# Side-chain preferences of a minibinder for a Nocardiaceae acyl-CoA thioesterase

The target is an acyl-CoA thioesterase from Nocardiaceae.

Target sequence: MGKTYTCEIEVRWADFDQLGHVNNVKYLEYAQEARIRFFSACLHEAFGRRESRMVIRKNEIEYLRPYDDLTEPLYIDIELTNIGRTSYTVRHRMHSAAGVVFAQAEAVMVNFDPRTGTSIPLSGGERAALLDYLVEESVN

Starting minibinder sequence: MARKLEREAEVPAPPGEQHQYFTDAMYSILEEFPDIRKLQLDQDDNNLRVIAEAIDRDGEEYIVEESVRLIEQ

A model of the two together, with the target as the first chain:
């Protein structure tokens, strides 16, 4: 049932550290870019002009293998693993074309009112759009 | 057995700008401990908690835990 959104991230020479690997900080920036593209391509109609109200409450990243070959495109798969009352959880899998996984990340996005500093419920329309991307959480 | 480094900080920040301070905290940890296996950030109101699982040059694991309190301007 759940769809996966996939995008290609443009990795630059400046992103590499002196050890020849992508700087670990850059993976967080790539994840953010992927979330922005996902929102624009898949969620924008349901969320409208309120995309700027989503903030990260929790962020987790595991670094599995170094990305060290600029000739290999970097892809990020985005899936949702949870949809709550005010939040949803985005899983990012950062991989090569051959399926080698460099990093995995999860971010909890919260629907947030910046004027009051409080979370607010997701609307029915927003939840419906998110449901299209909700995958079964697998532990096996 | 992994050793643990615990740290605390207070940071002036207005409400609604926590993302930038998340980014700054992550940069600081990643710059100081370059061989991170896993990084977790957890924000609740004005408190940020950062937990990093790191490996030193000898391959030994250690934990860095940093608690950041955001202070209203």
């Amino acid at each position: 049932m759940g769809k996966t959104y996939t995008c290609e991230i443009e990795v630059r020479w400046a992103d590499f550290d002196q050890l020849g690997h992508v700087n670990n900080v850059k993976y967080l920036e790539y994840a953010q870019e992927a979330r922005i593209r996902f929102f624009s391509a898949c969620l924008h109609e349901a969320f409208g002009r309120r995309e700027s109200r989503m903030v990260i409450r929790k962020n987790e990243i595991e670094y599995l293998r170094p990305y060290d070959d600029l000739t290999e495109p970097l892809y990020i798969d985005i899936e949702l693993t949870n949809i709550g009352r005010t939040s949803y959880t985005v899983r990012h899998r950062m991989h090569s074309a051959a399926g080698v996984v460099f990093a995995q990340a999860e971010a909890v996005m919260v629907n947030f009112d910046p004027r009051t500093g409080t979370s607010i419920p997701l609307s029915g329309g927003e939840r419906a759009a998110l449901l299209d991307y909700l995958v079964e959480e697998s532990v096996n | 057995m992994a050793r643990k480094l615990e740290r605390e900080a207070e940071v002036p920040a207005p409400p609604g700008e926590q993302h930038q301070y998340f980014t700054d905290a992550m940069y600081s940890i990643l710059e100081e401990f370059p061989d991170i296996r896993k990084l977790q950030l957890d924000q609740d109101d004005n408190n940020l908690r950062v937990i990093a699982e790191a490996i030193d040059r000898d391959g030994e694991e250690y934990i860095v835990e940093e608690s950041v309190r955001l202070i209203e301007q």

All structures, and all judgments of whether a mutation strengthens, weakens or preserves binding, are computed rather than measured.

## The binder's helix and second strand

Leu30Gln + Asp42Leu + Gln43Leu leaves predicted affinity essentially unchanged, and the starting design remains the parent sequence. On the binder's helix, residue 30 trades contact with target Asn24 and Val25 for a hydrogen bond to target Asn23. On its second strand, Leu42 still meets target Lys58, and Leu43 keeps the backbone hydrogen bond to target Arg57.

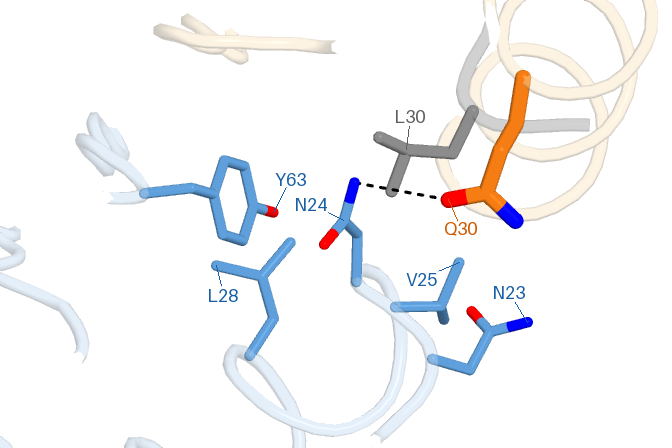
Leu30Gln near target Asn23, Asn24 and Val25, with the old side chain gray, the new one orange and target residues blue. In every panel, a dashed line is a polar contact in that particular model; the discussion ignores those that don't recur across predictions.

For Leu30Trp + Leu41Gln, predicted affinity is lower. The model cannot place this mutant reliably. Tryptophan may be too bulky beside target Asn24 and Val25, or glutamine too polar to replace the leucine lying against target Asn59.

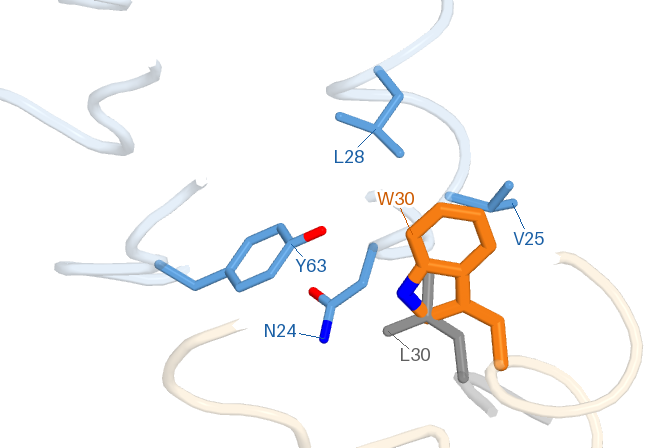
Leu30Trp beside target Asn24, Val25, Leu28 and Tyr63.

Leu41Met + Gln43Leu comes out far ahead in the prediction and becomes the parent sequence. Both positions keep their backbone bonds, to target Asn59 and Arg57 respectively. The gains appear on the helix: binder His19 reaches target Val55 and hydrogen-bonds to the backbone of target Ile56, a residue that binder Phe22 now also contacts. Some interactions lapse, including the bond from binder Tyr27 to target Glu29. Flexible methionine may let the helix settle differently, although neither mutation is tested alone.

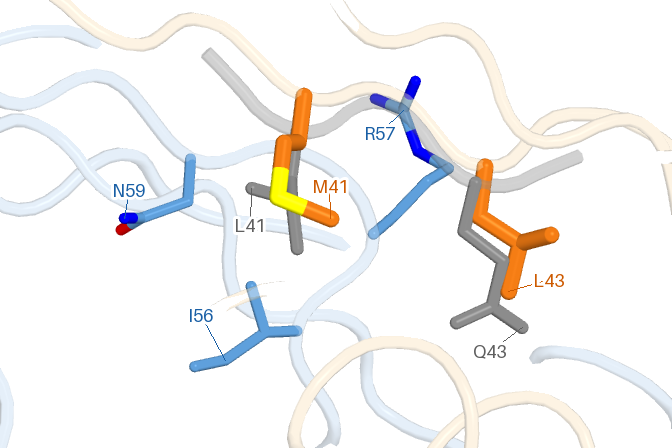
Leu41Met + Gln43Leu alongside target Ile56, Arg57 and Asn59.

## The helix end, connecting loop and paired strand

With Tyr27Phe + Leu30Met + Pro34Gln, predicted affinity decreases sharply. Phe27 retains the tyrosine's contacts with target Val25, Leu28 and Glu29, Met30 adds target Asn24, and Gln34 in the loop only grazes the target. Binder Lys38 loses target Glu62, but these modest changes hardly explain so large a decline.

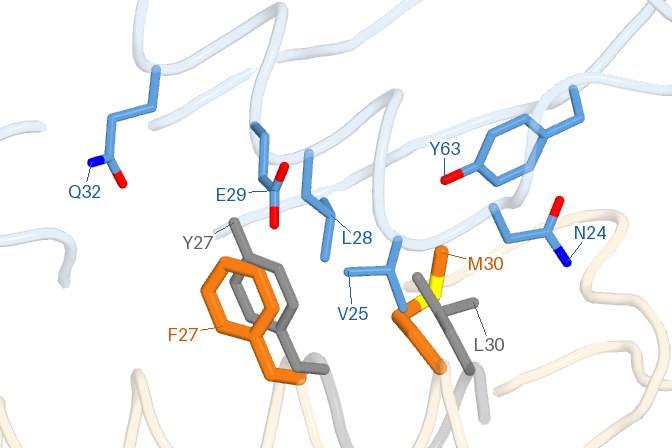
Tyr27Phe + Leu30Met facing target Asn24, Val25, Leu28, Glu29 and Tyr63.

The mutant Ile36Leu + Arg37Glu + Gln40Tyr is far inferior by the score. Backbone bonds from binder positions 36 and 37 to target Asn24 and Tyr63 persist, and Tyr40 touches target Lys58 as well as Glu60. The contacts reveal no obvious cause, though reversing the charge at position 37 may be unfavorable near a target strand bearing Glu60 and Glu62.

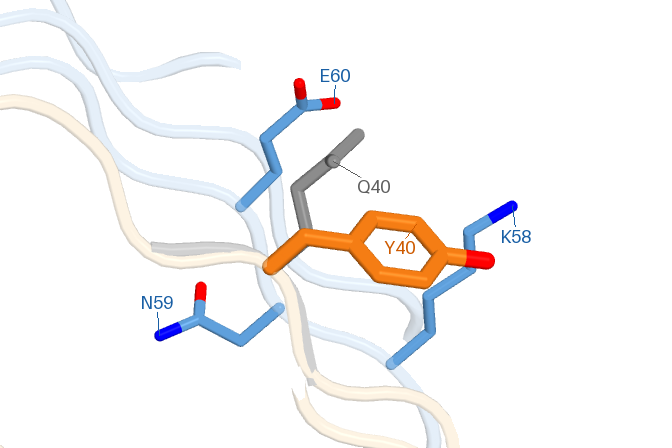
Gln40Tyr opposite target Lys58, Asn59 and Glu60.

Tyr27Arg + Leu30Met + Lys38Asn + Met41Ser is much less likely to bind, by the model. No dependable arrangement of the complex emerges. The mutations remove the lysine that forms a salt bridge with target Glu60, introduce charge beside target Val25 and Leu28, and make residue 41 small and polar. Any of these could contribute.

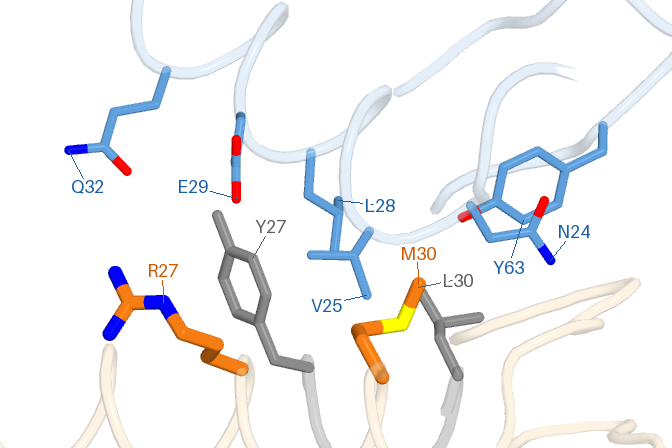
Tyr27Arg + Leu30Met with target Val25, Leu28, Glu29 and Tyr63.

## The start of the helix and the adjacent strand

Predicted affinity for Met1Gly + His19Tyr + Asp35Arg + Asp42Glu is lower than for the parent sequence. Whereas binder His19 sits by target Val55, Ile56 and Phe112, Tyr19 lies against target Leu28, Glu29 and Gln32 and hydrogen-bonds to the backbone there. Binder Phe22 loses target Arg57 and Lys58, suggesting a displaced helix. Glu42 preserves contact with target Lys58, and positions 1 and 35 make no lasting contact.

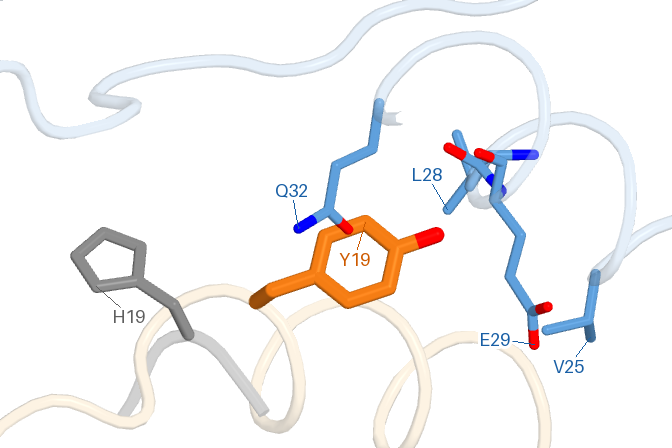
His19Tyr near target Leu28, Glu29 and Gln32, with the old binder superposed on the new pose.

Lys38Met + Met41Gln + Leu43Val falls far behind in the prediction. All three positions belong to the binder strand that pairs with the target, and the model finds no convincing placement for the mutant. Methionine cannot maintain the salt bridge to target Glu60, and a polar residue 41 again accompanies an unresolved complex, though never as the sole mutation.

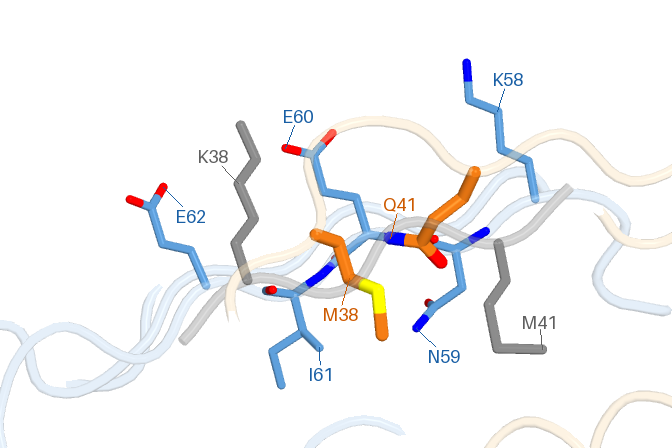
Lys38Met + Met41Gln along target Lys58 to Glu62, with the mutant overlaid on the parent's pose.

With His19Phe + Ile55Val, predicted affinity decreases. Like tyrosine before it, Phe19 moves to target Leu28, Glu29 and Gln32, while binder Phe22 loses target Arg57 and binder Met26 loses target Asn59. Binder position 55, on the third strand, has no persistent target contact, so any effect it has is presumably indirect.

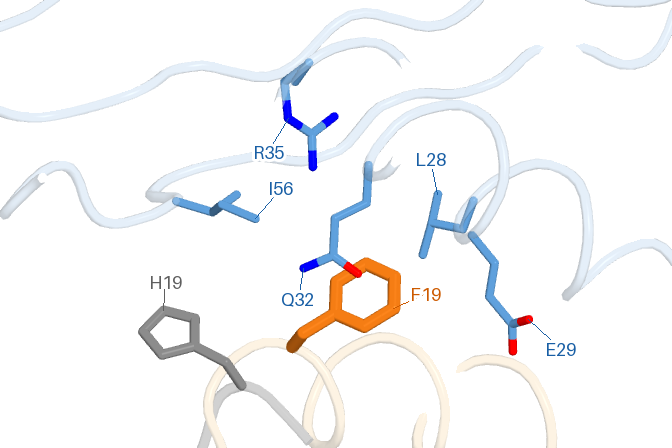
His19Phe near target Leu28, Glu29 and Gln32, with the old binder aligned to the new pose.

His19Phe + Tyr27Val + Asp42Glu is superior by the score and is carried forward as the parent sequence. Here Phe19 stays against target Val55 and Phe112, nonpolar partners suited to its ring, although histidine's hydrogen bond is gone. Val27 keeps only target Val25, and the longer Glu42 reaches a salt bridge with target Arg57. Since His19Phe and Asp42Glu each also occur in an inferior mutant, their value seems to depend on context. The smaller residue 27 may allow the helix to accommodate Phe19 without shifting.

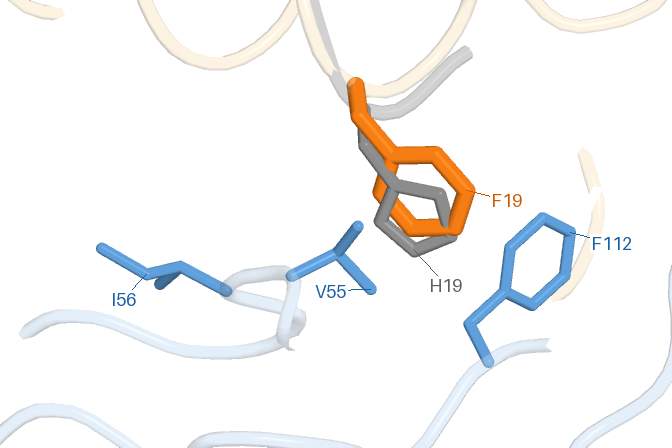
His19Phe beside target Val55, Ile56 and Phe112.

## The helix face and its surroundings

Ile36Ala + Ala52Thr comes out behind in the prediction. Binder residue 36 only brushes target Asn24 and Tyr63 in either form, and residue 52 makes no stable target contact. The interface offers no explanation, and the cost may lie within the binder's own fold.

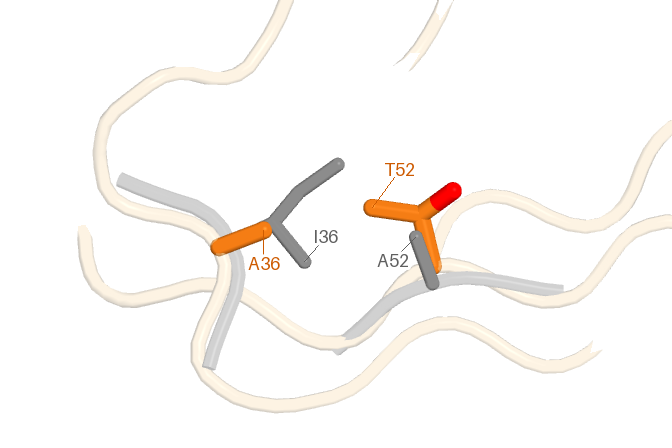
Ile36Ala + Ala52Thr, with no target residue near enough to be drawn.

For Arg3Lys + Met26Ala + Ala52Ile + Asp58Asn, predicted affinity is much lower. Binder Met26 spans target Leu28 and Asn59, whereas alanine scarcely reaches Leu28. The other mutated positions do not engage the target, making the loss of this long nonpolar side chain a plausible cause, despite new contacts from binder Leu30, Ile36 and Leu39.

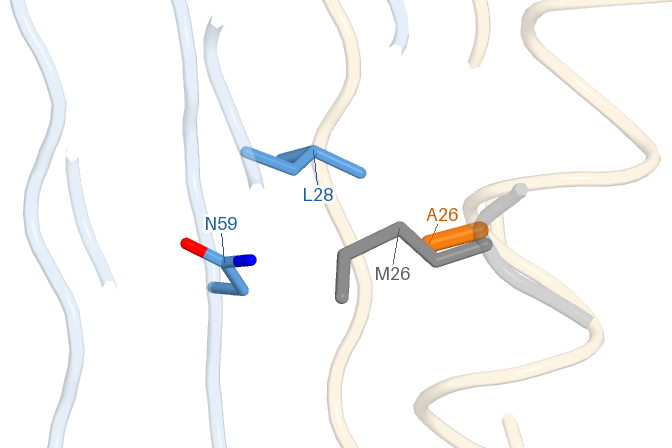
Met26Ala with target Leu28 and Asn59.

By the model, Phe19Tyr + Phe22Leu + Leu39Pro + Leu43Trp is far less likely to bind. Its position on the target is left undetermined. Proline lacks an amide hydrogen and could disrupt the backbone pairing of residue 39 with target Ile61. The mutant also gives up the Phe22 ring, which covers target Ile56 to Asn59, so no single cause can be assigned.

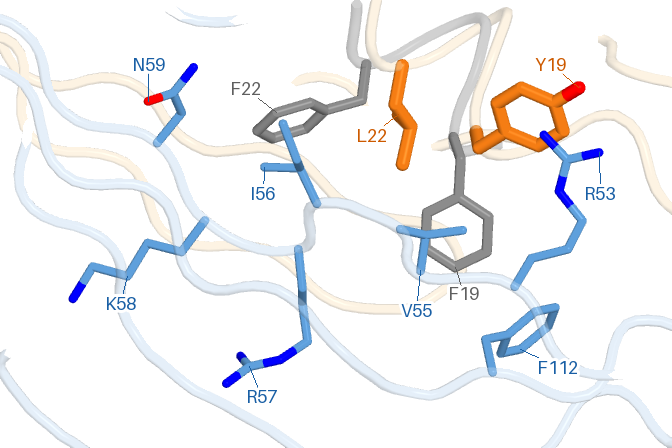
Phe19Tyr + Phe22Leu near target Val55 to Asn59 and Phe112, with the mutant placed in the parent's pose.

Arg3Lys + Thr23Asp + Met26Ala is markedly inferior by the score. Ala26 again loses target Asn59 and retains only a marginal contact with target Leu28, while binder positions 3 and 23 form no steady contacts. The repetition strengthens the case for Met26, although Arg3Lys accompanies its removal both times.

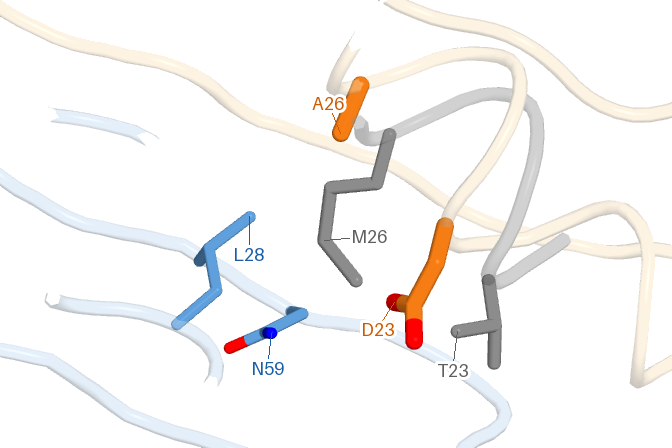
Thr23Asp + Met26Ala with target Leu28 and Asn59.

## Side chains along the target strand

With Ala13Val + Ala25Leu + Gln40Ser + Ser67Asp, predicted affinity increases, and this mutant becomes the parent sequence. Of the mutated positions only 40 consistently touches the target, where serine meets Glu60 as glutamine does. The contacts do not account for the gain. Val13 and Leu25 might improve the binder's internal packing, but no mutation is isolated.

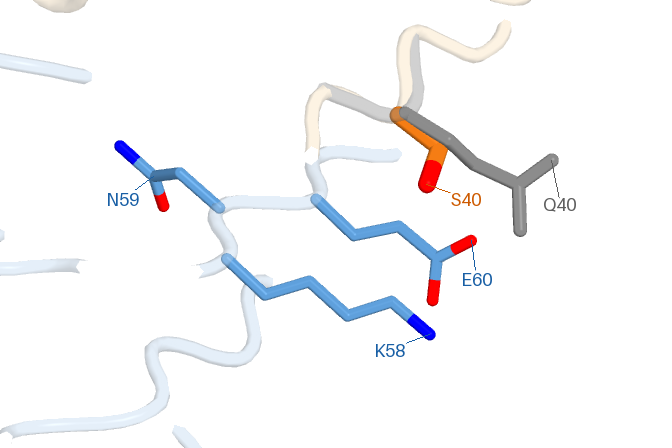
Gln40Ser opposite target Lys58, Asn59 and Glu60.

Pro34Asn + Ile36Val + Lys38Arg + Met41Ile has lower predicted affinity. Arg38 forms salt bridges with both Glu60 and Glu62 of the target, where lysine bridges only to Glu60, and Ile41 retains the backbone bond to target Asn59. Loop positions 34 and 36 remain peripheral. An altered loop or a branched residue 41 may outweigh the added charge pairing.

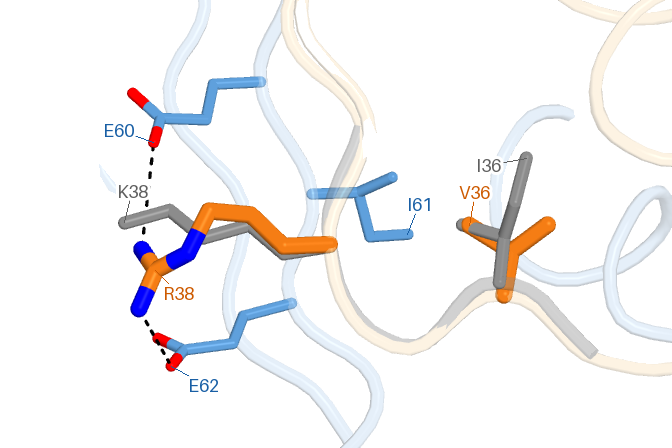
Ile36Val + Lys38Arg with target Glu60, Ile61 and Glu62.

The prediction places Phe22Tyr + Glu31Arg behind the parent sequence. Tyr22 gains a hydrogen bond to the backbone of target Asn59 but loses contact with target Arg57 and Lys58. Residue 31 merely skims target Val25 either way, suggesting that the added hydroxyl draws the ring out of a better fit.

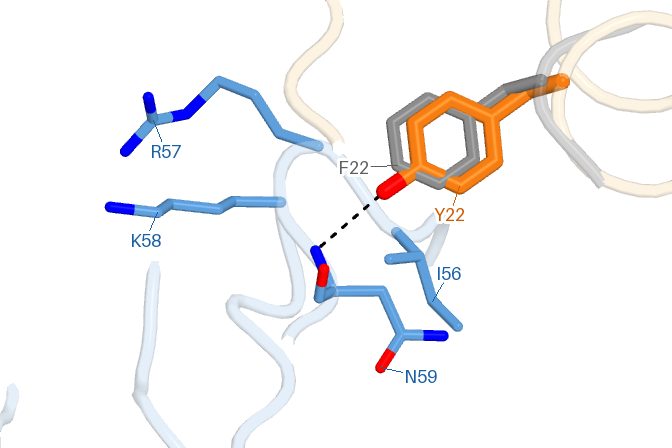
Phe22Tyr beside target Ile56, Arg57, Lys58 and Asn59.

For Phe22Tyr + Ile36Val, predicted affinity decreases greatly. Tyr22 now retains only target Ile56, and binder Lys38 loses target Glu62, while binder Val36 and Leu30 gain target Tyr63 and Asn24 respectively. Both Tyr22 mutants reduce the ring's coverage of the target strand, which points to a preference for phenylalanine, though Ile36Val may add to the cost.

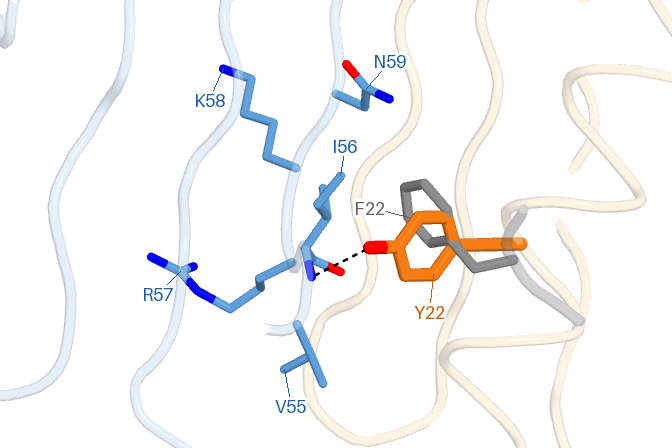
Phe22Tyr with target Val55 to Asn59.

## The assembled interface

The best design overall is the mutant produced by Ala13Val + Ala25Leu + Gln40Ser + Ser67Asp, which inherits Leu41Met + Gln43Leu and His19Phe + Tyr27Val + Asp42Glu. Its predicted affinity is far higher than that of the starting design, and its interface is modelled with confidence.

Final sequence: MARKLEREAEVPVPPGEQFQYFTDLMVSILEEFPDIRKLSMELDDNNLRVIAEAIDRDGEEYIVEEDVRLIEQ

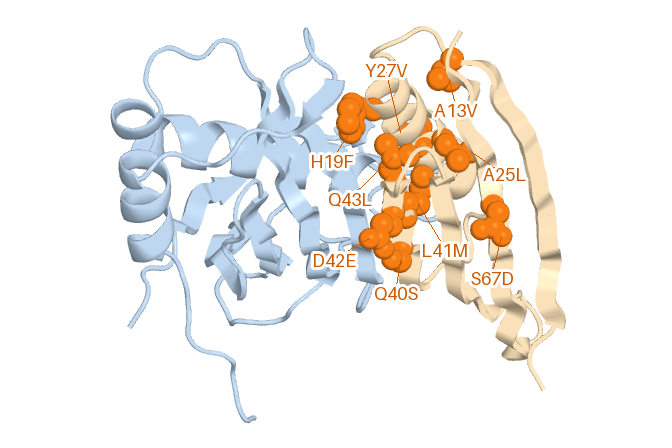
The final complex, with the target pale blue, the binder pale orange and side chains that differ from the start as orange spheres.

The predictions favor a binder that pairs a strand with the target and lays a nonpolar helix face alongside. The backbones of binder Arg37, Leu39, Met41 and Leu43 bond to target Tyr63, Ile61, Asn59 and Arg57 respectively. The favored strand carries methionine at 41, leucine at 43, lysine at 38 to pair with target Glu60, a small polar serine at 40, and glutamate at 42 beside target Lys58.

On the helix, the model favors phenylalanine at 19 for target Val55 and Phe112, accompanied by a compact valine at 27 against target Val25. It also favors phenylalanine at 22 across target Ile56 to Asn59, a long nonpolar methionine at 26 between target Leu28 and Asn59, and leucine at 30 against target Val25, Leu28 and Tyr63.

The predictions argue against proline in the paired strand, a polar residue at 41, loss of positive charge at 37 or 38, tyrosine at 19 or 22, and truncation at 26. Each of these preferences is inferred from combined mutations. Added hydrogen bonds and salt bridges do not reliably raise predicted affinity, and preserving the fit of helix and strand together appears to matter more.